Biochemist: How does an antibody grip a β-sheet that offers both greasy side chains and backbone groups in need of hydrogen bonds? That is the problem posed by this site on the nickel-binding C-terminal domain of a bacterial NikR-type protein.

The target is: MSKRVGFVGIIIEDRKKAAHAVNEILSEHAEIIVARVGLPYRERGCSVITLIVDATTDELGALTGRLGALDGVTVKSGLTKQSPS

The starting Fv is: VH: QVQLVESGGGVVRPGRSLRLSCAASGFTFSSYDMNWVRQAPGKGLEWVAYISKSSSKIYYRDSVKGRFTISRDDSKNTLYLQMNSLRTEDTAVYYCARNPEFYVRGKPFVVLLDVWGLGTTVTVSS VL: DIVMTQSPLSLSVTPGEPASISCRSSQSVVYNKIINLLDWYLQKPGHSPQLLIYLASNRFSGVPDRFSGSGSGTEYTLKISRVEAEDVGVYYCMQSFEVPATFGQGTKLEIK

A model of the two together, with the target as the first chain:
């Protein structure tokens, strides 16, 4: 399966204290993460992490599945049809 | 609330020195990379210097290398800019600015400025 | 140094109408063919700059959804779908592809 460029949005509710678990999962999948920006969004009581990934469908699914299983974590993702050249 | 407040600006003659300070509050200062950005009167923005959260990476624009030194004291939540051998072209409002956690594989650092201070004015004139 | 060129340098807009600002870089600011290292800032009159858009198209938290960014390579655009009085100020693009980071010369947006 070929790798494709993708986007992952992660919303972490501050009340659920999931940030450490999220960071641990991200470090275990570091090979597919090409960029990461972490920003608090205090107006809504959450933190936002934005990822750019270079991943197969299976690799992205493994990452998003683990993140989505955490209480207080919302994940949205997508892959392009092809990697940019 | 997250806040950055600069101080130490003033009026000096060319060749003199000033030390700017930036007091940080409302966030864990030691966890963030920091920058200085300046704006000459009536002009646009100009990035000046960067220091990483461990002080292990420091970068300057060429026009200030050797004259300016960026540093930080994490125990005081304070960023510094030591400005030596000041020139008239260094006249500007100086902003400190926070760099959020921003990782790009293969790059030593990336500038992104999510929190800005109020600015302190430096005037270098004869 | 990478030169960032904005156009127009000044823009006068009727409230409620759209606005568009372009930013061109003297070389590509796309890292590894994937990451657009281009950001947008607004400096309101008498205030410090504030981050609007990062990585070409991502709105910073608290930025209204009438702001959007697009582009790749050497050409980038900031759009405001319906300009409001609070949008007045100077807009800057910035590249962080290489040292030194550099800003465009700014686009002043006014209400007519």

Structural biologist: The structures here are predicted, and every binding outcome is computed from their interfaces, not measured. Numbering runs sequentially along each chain. Antibody residues carry VH or VL, and the rest belong to the target.

Biochemist: What happens with VH G26->S / VL K33->R / VL Y54->R?

Structural biologist: VH G26 grazes R42, VL K33 has no steady partner, and VL Y54 lies against V37 and L39 while hydrogen-bonding to T50. The mutant is predicted to bind worse, so the start remains the baseline. No reliable pose emerges. A charge beside V37 and L39 may be costly, but that is only an inference.

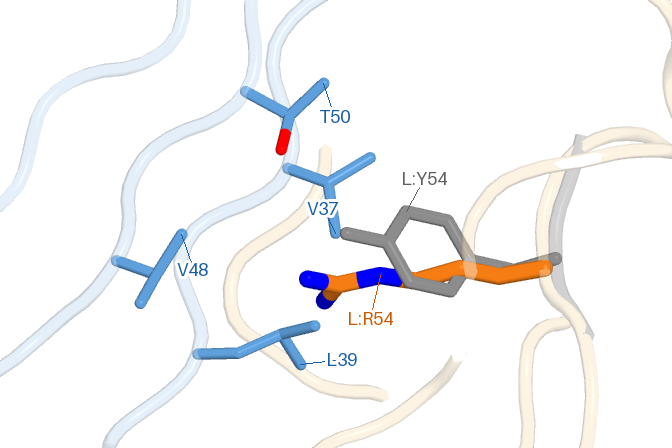
VL Y54->R is overlaid on the earlier pose near V37, L39 and T50, with the old side chain gray, the new one orange and target residues blue. Dashes in these pictures mark polar contacts in a single prediction; some don't hold up in repeat predictions, and the text doesn't count them.

Biochemist: And VH R105->K / VL N32->Y?

Structural biologist: VH R105 hydrogen-bonds to the backbone of A30, E31 and I33, and both pairs and packs with V34. VL N32 makes no lasting contact. These substitutions are predicted to stabilize the complex and enter the baseline. Lysine keeps only the E31 and V34 interactions, and VL Y54 loses its T50 bond. The new tyrosine meets V34 and hydrogen-bonds to D54, which may outweigh those losses.

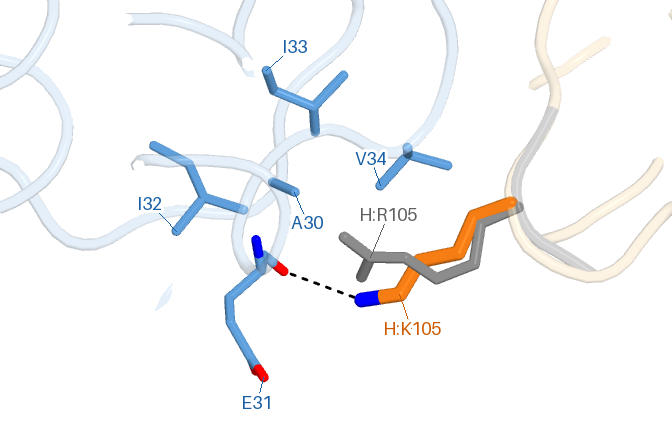
VH R105->K is shown beside A30, E31, I33 and V34.

Biochemist: What about VH P100->Q / VH Y103->Q?

Structural biologist: The proline rests on L39, while the tyrosine lies against R36 and pairs with its backbone. This mutant is predicted to bind worse. VH Q100 hydrogen-bonds to the G38 backbone and VH Q103 keeps the pairing, but their packing on L39 and R36 goes, as does that of VL S61 on Y41. The new bond seems poor compensation.

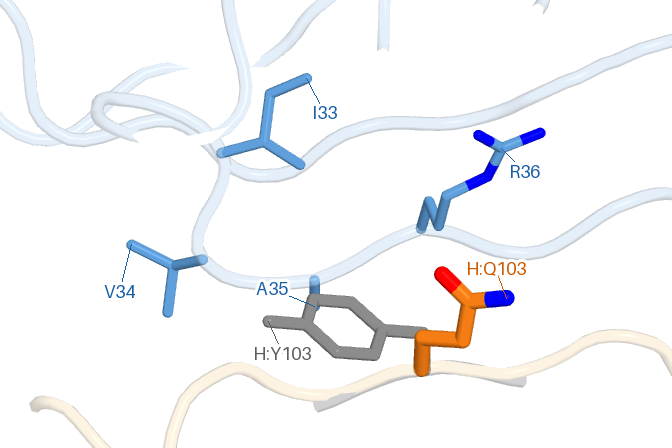
VH Y103->Q is shown with V34, A35 and R36.

Biochemist: How does VL I35->V / VL F60->I fare?

Structural biologist: The old residues touch V34 and L39, respectively. The mutant is predicted to bind better and becomes the baseline. Valine sits on A35 and isoleucine retains L39. Elsewhere, VH D114 reaches L39, VL I34 reaches I52, and VL Y54 regains its T50 bond. Smaller hydrophobic groups may let their neighbours settle closer.

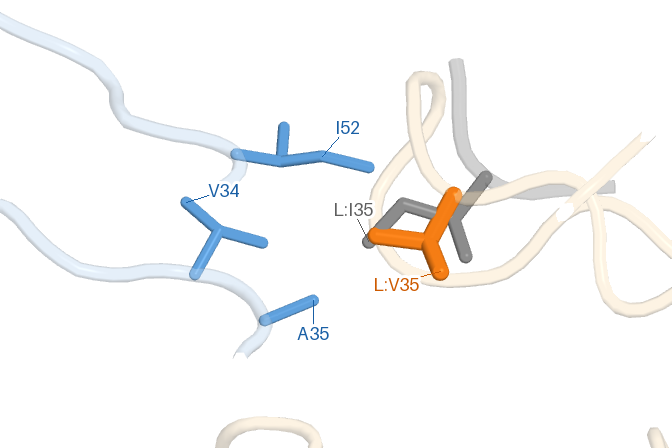
VL I35->V is shown near V34, A35 and I52.

Biochemist: What does VH G26->D / VL Y54->N do?

Structural biologist: The glycine has no regular partner here, whereas the tyrosine contacts V37, L39 and T50. Predicted binding is about unchanged, and the baseline stays. Aspartate only brushes R42, and asparagine V37. Either the ring is dispensable or attraction to R42 offsets its loss.

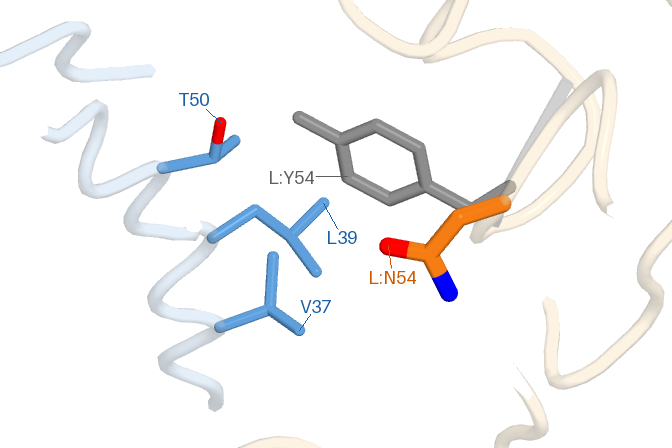
VL Y54->N is shown with V37, L39 and T50.

Biochemist: And VL Y32->N / VL V35->I / VL I60->A?

Structural biologist: The baseline residues cover V34, A35 and L39, in that order. Together the substitutions are predicted to destabilize the complex. The new isoleucine meets V34 and I52, but asparagine loses V34, alanine hardly reaches L39, and VL I34 leaves I52. Thinner hydrophobic coverage is a plausible cause.

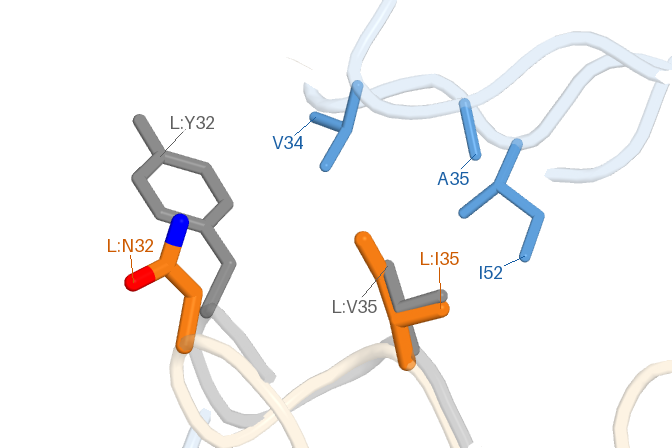
VL V35->I / VL Y32->N is shown around V34, A35 and I52.

Biochemist: What comes of VH Y103->S / VL I34->L / VL Y54->W?

Structural biologist: VH Y103 lies along R36, VL I34 touches V5, V34 and I52, and VL Y54 spans V37, L39 and T50. The mutant is predicted to bind worse. Serine retains only backbone pairing, leucine touches V5 and D54, and tryptophan covers the same patch without the T50 bond. Lost packing on R36, V34 and I52 could matter as much as the larger ring.

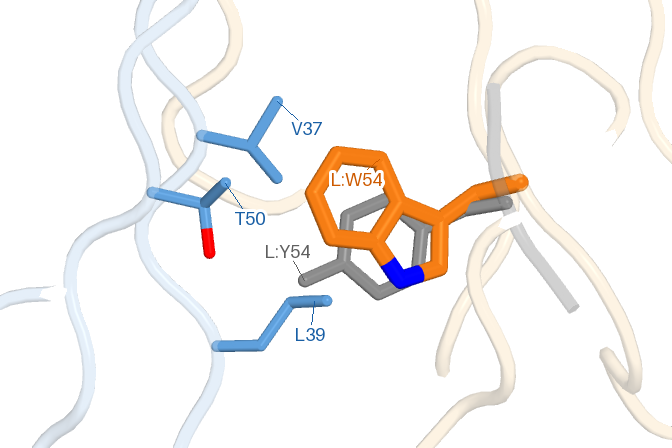
VL Y54->W is shown against V37, L39 and T50.

Biochemist: How about VH F102->S / VL I34->L / VL S61->T?

Structural biologist: VH F102 rests on V37, VL I34 on V5, V34 and I52, and VL S61 on Y41. This combination is predicted to destabilize the complex. The V37 and Y41 contacts persist, and VH L112 joins in at V37, but VL L34 keeps only V5. Leucine's branching may fit poorly, though removing the phenyl ring could also contribute.

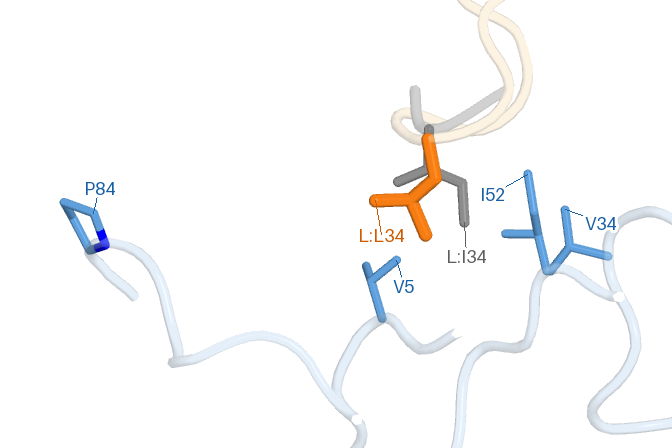
VL I34->L is shown among V5, V34 and I52.

Biochemist: And VH P108->D / VL I34->M / VL Y54->F?

Structural biologist: The proline has no steady contact, the isoleucine occupies that same hydrophobic cluster, and the tyrosine covers V37 and L39 and bonds to T50. Predicted to bind better, this mutant becomes the baseline. Methionine holds V5, V34 and I52 and adds D54, perhaps through its flexibility. Phenylalanine lies against V37, L39 and T50, suggesting the hydroxyl is unnecessary. The aspartate finds no partner.

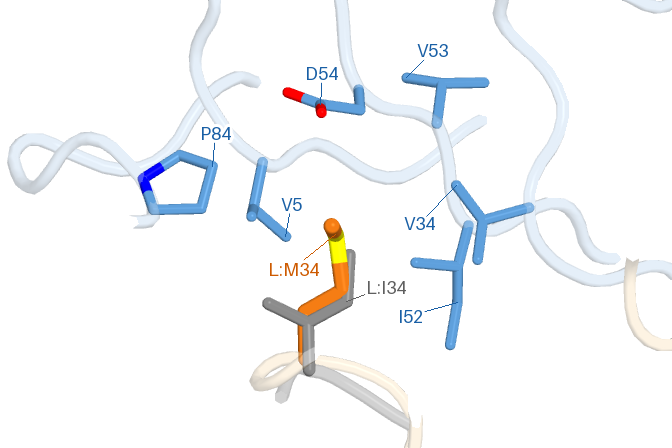
VL I34->M is shown among V5, V34, I52 and D54.

Biochemist: What happens with VL Y32->V / VL K33->F / VL V35->I?

Structural biologist: The tyrosine touches V34 and D54, the lysine S85, and the valine V34, A35 and I52. The mutant is predicted to bind far worse. It cannot be placed with confidence, so its contacts are unknown. Three changes so close together may distort CDR-L1.

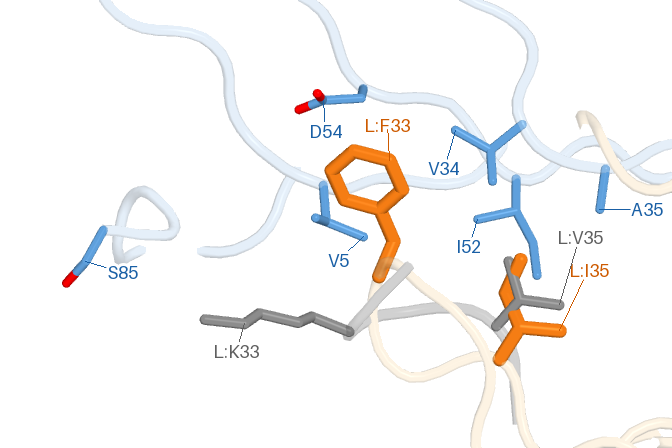
VL V35->I / VL K33->F is shown with V34, A35, I52 and S85.

Biochemist: What about VL V30->L / VL N58->Y / VL F97->Y?

Structural biologist: Of these, only VL N58 reaches the target, just skimming T50. The set is predicted to stabilize the complex, and all three are carried forward. VL Y58 now presses against T50, while the other two remain out of contact. Wider coverage of the sheet is the likeliest reason, although indirect effects are possible.

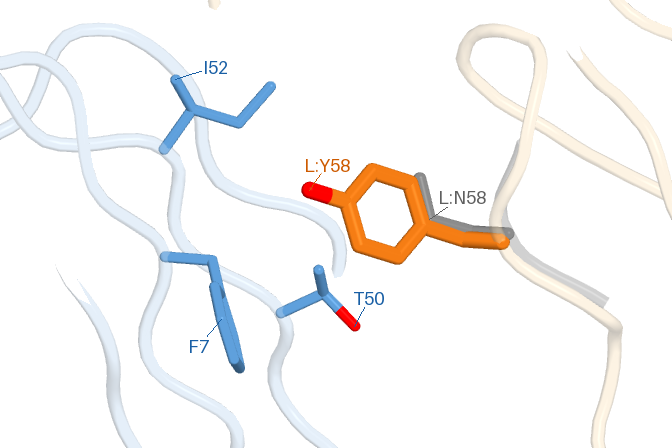
VL N58->Y is shown near F7, T50 and I52.

Biochemist: How does VH K105->V / VL K33->Q / VL S61->Y fare?

Structural biologist: VH K105 bonds to the E31 backbone and holds V34, VL K33 grazes S85, and VL S61 touches Y41. The substitutions are predicted to destabilize the complex greatly. Valine keeps V34 but cannot bond to E31, and glutamine brushes P84. Tyrosine spreads over Y41, R44, C46 and V48, yet that extra packing apparently cannot replace lysine's amino group.

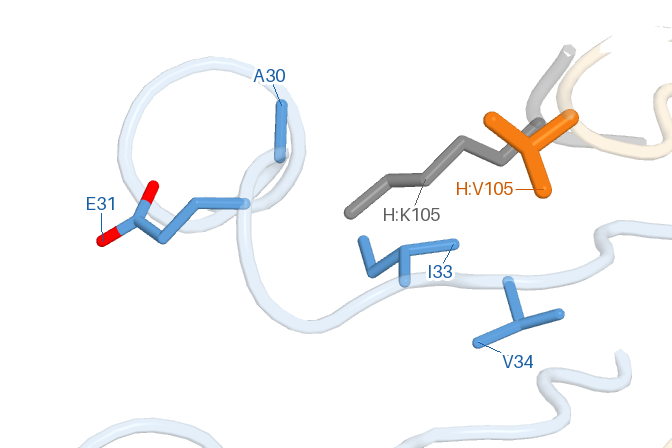
VH K105->V is shown beside A30, E31, I33 and V34.

Biochemist: And VL K33->R / VL V35->I / VL F54->Y?

Structural biologist: Lysine skims S85, valine contacts V34, A35 and I52, and phenylalanine covers V37, L39 and T50. This mutant is predicted to bind worse. Those packing partners remain, and hydrogen bonds form to T50 and the S85 backbone, while VH L112 loses V37. The contacts don't clearly explain the result.

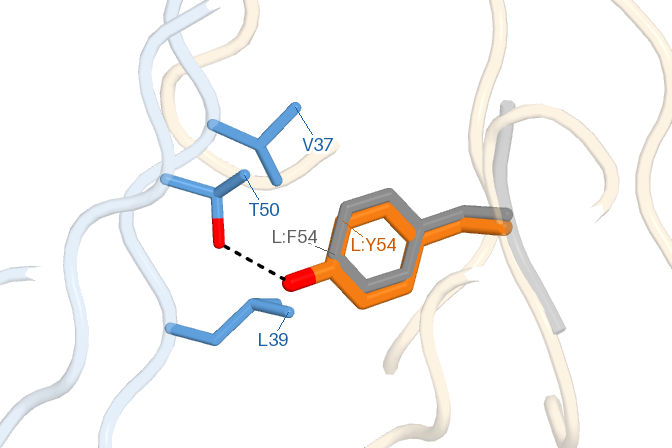
VL F54->Y is shown with V37, L39 and T50.

Biochemist: What does VL Y58->L / VL I60->F / VL S61->I do?

Structural biologist: The old residues touch T50, L39 and Y41, respectively. The change is predicted to destabilize the complex. Leucine shifts to F7, phenylalanine keeps L39, and isoleucine adds L39 and V48. VL K33 gains a salt bridge to D54, but VL M34 leaves V34 and D54, and VH L112 leaves V37. Local gains may come at the expense of the overall fit.

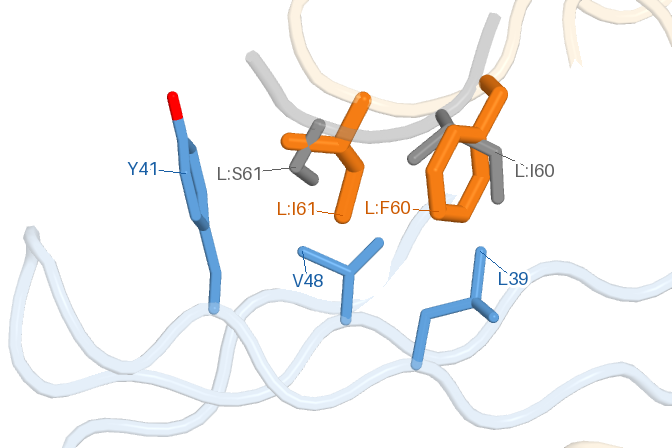
VL S61->I / VL I60->F is shown around L39, Y41 and V48.

Biochemist: What comes of VH E101->R / VL S61->F?

Structural biologist: The glutamate pairs backbone to backbone with G38, and the serine touches Y41. The mutant is predicted to bind about equally well, so the baseline stands. Arginine preserves the pairing, which may be why charge reversal is tolerated. Phenylalanine contacts Y41 and R44 and bonds to Y41 through its backbone, with no evident net benefit.

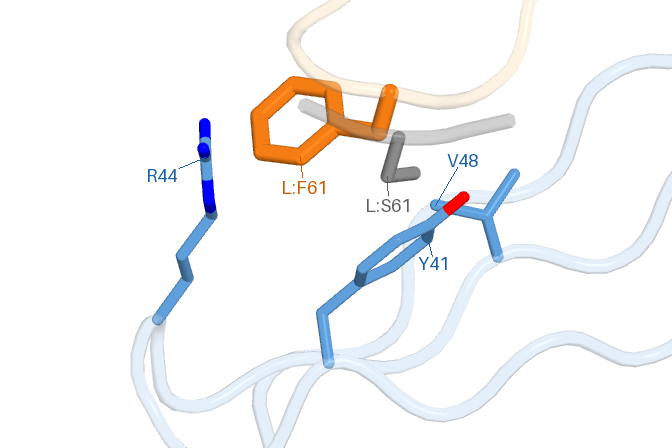
VL S61->F is shown near Y41, R44 and V48.

Biochemist: How about VH K105->I / VL F54->Y?

Structural biologist: The lysine engages E31 and V34, and the phenylalanine V37, L39 and T50. This pair is predicted to bind much worse. Isoleucine keeps V34 but loses the E31 bond, while tyrosine adds one to T50. Echoing the valine mutant, this suggests VH position 105 needs a positively charged donor, though neither mutant isolates it.

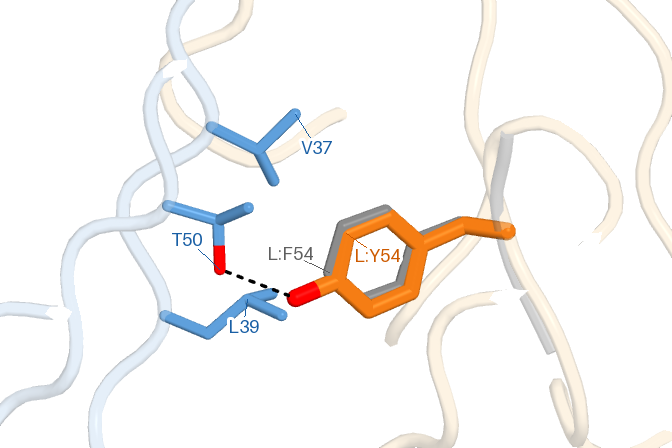
VL F54->Y is shown against V37, L39 and T50.

Biochemist: And VH R98->L / VL F54->Y / VL L55->D?

Structural biologist: VH R98 grazes P40, VL F54 covers its usual patch, and VL L55 lightly touches V37 and I52. The substitutions are predicted to destabilize the complex severely. The new leucine has no steady contact, tyrosine bonds to T50, and aspartate brushes I52. VL M34 gains I52, while VH L112 loses V37. Stripping water from a carboxylate beside hydrophobic residues may be expensive, and removing the arginine could unsettle CDR-H3.

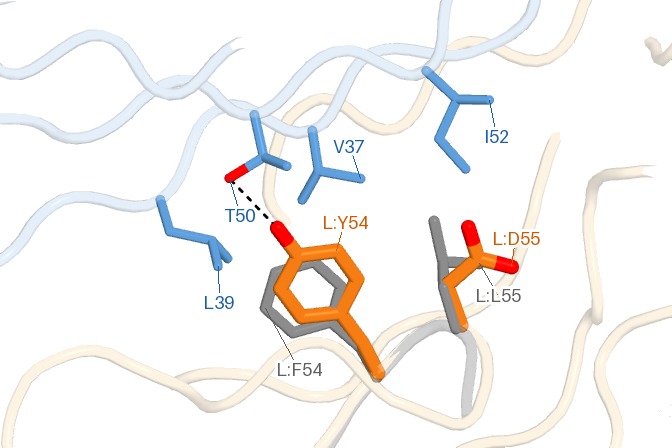
VL F54->Y / VL L55->D is shown with V37, L39, T50 and I52.

Biochemist: Which design comes out best overall?

Structural biologist: The baseline carrying VH R105->K / VH P108->D / VL V30->L / VL N32->Y / VL I34->M / VL I35->V / VL Y54->F / VL N58->Y / VL F60->I / VL F97->Y. It is predicted to bind far better than the start, with a confidently modelled interface.

Its sequence is: VH: QVQLVESGGGVVRPGRSLRLSCAASGFTFSSYDMNWVRQAPGKGLEWVAYISKSSSKIYYRDSVKGRFTISRDDSKNTLYLQMNSLRTEDTAVYYCARNPEFYVKGKDFVVLLDVWGLGTTVTVSS VL: DIVMTQSPLSLSVTPGEPASISCRSSQSVLYYKMVNLLDWYLQKPGHSPQLLIFLASYRISGVPDRFSGSGSGTEYTLKISRVEAEDVGVYYCMQSYEVPATFGQGTKLEIK

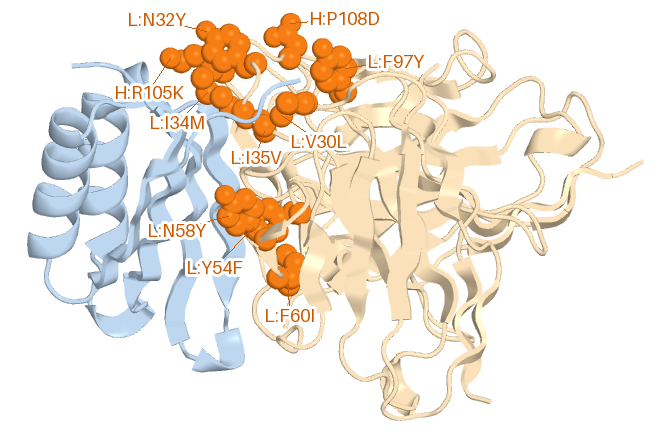
The whole complex is shown with the target pale blue, the binder pale orange and side chains that differ from the start as orange spheres.

Biochemist: So what does this target want from a binder?

Structural biologist: The predictions favor backbone pairing flanked by well-fitted hydrophobic packing. VH positions 101, 103 and 105 pair with G38, R36 and V34. VH P100, VH F102 and VH Y103 cover L39, V37 and R36, and a long positive side chain at VH 105 reaches the E31 backbone.

On the light chain, they favor aromatic VL Y32, flexible VL M34 and compact VL V35 around V5, V34 and I52. The rings of VL F54 and VL Y58, with aliphatic VL I60, cover V37, L39 and T50, and small VL S61 suffices at Y41.

They argue against aliphatic residues at VH 105, losing the CDR-H3 rings, leucine at VL 34, isoleucine at VL 35, and charge at VL 54 or VL 55. Because the substitutions come in groups, each preference is an inference, and extra contacts or hydrogen bonds alone do not ensure better predicted binding.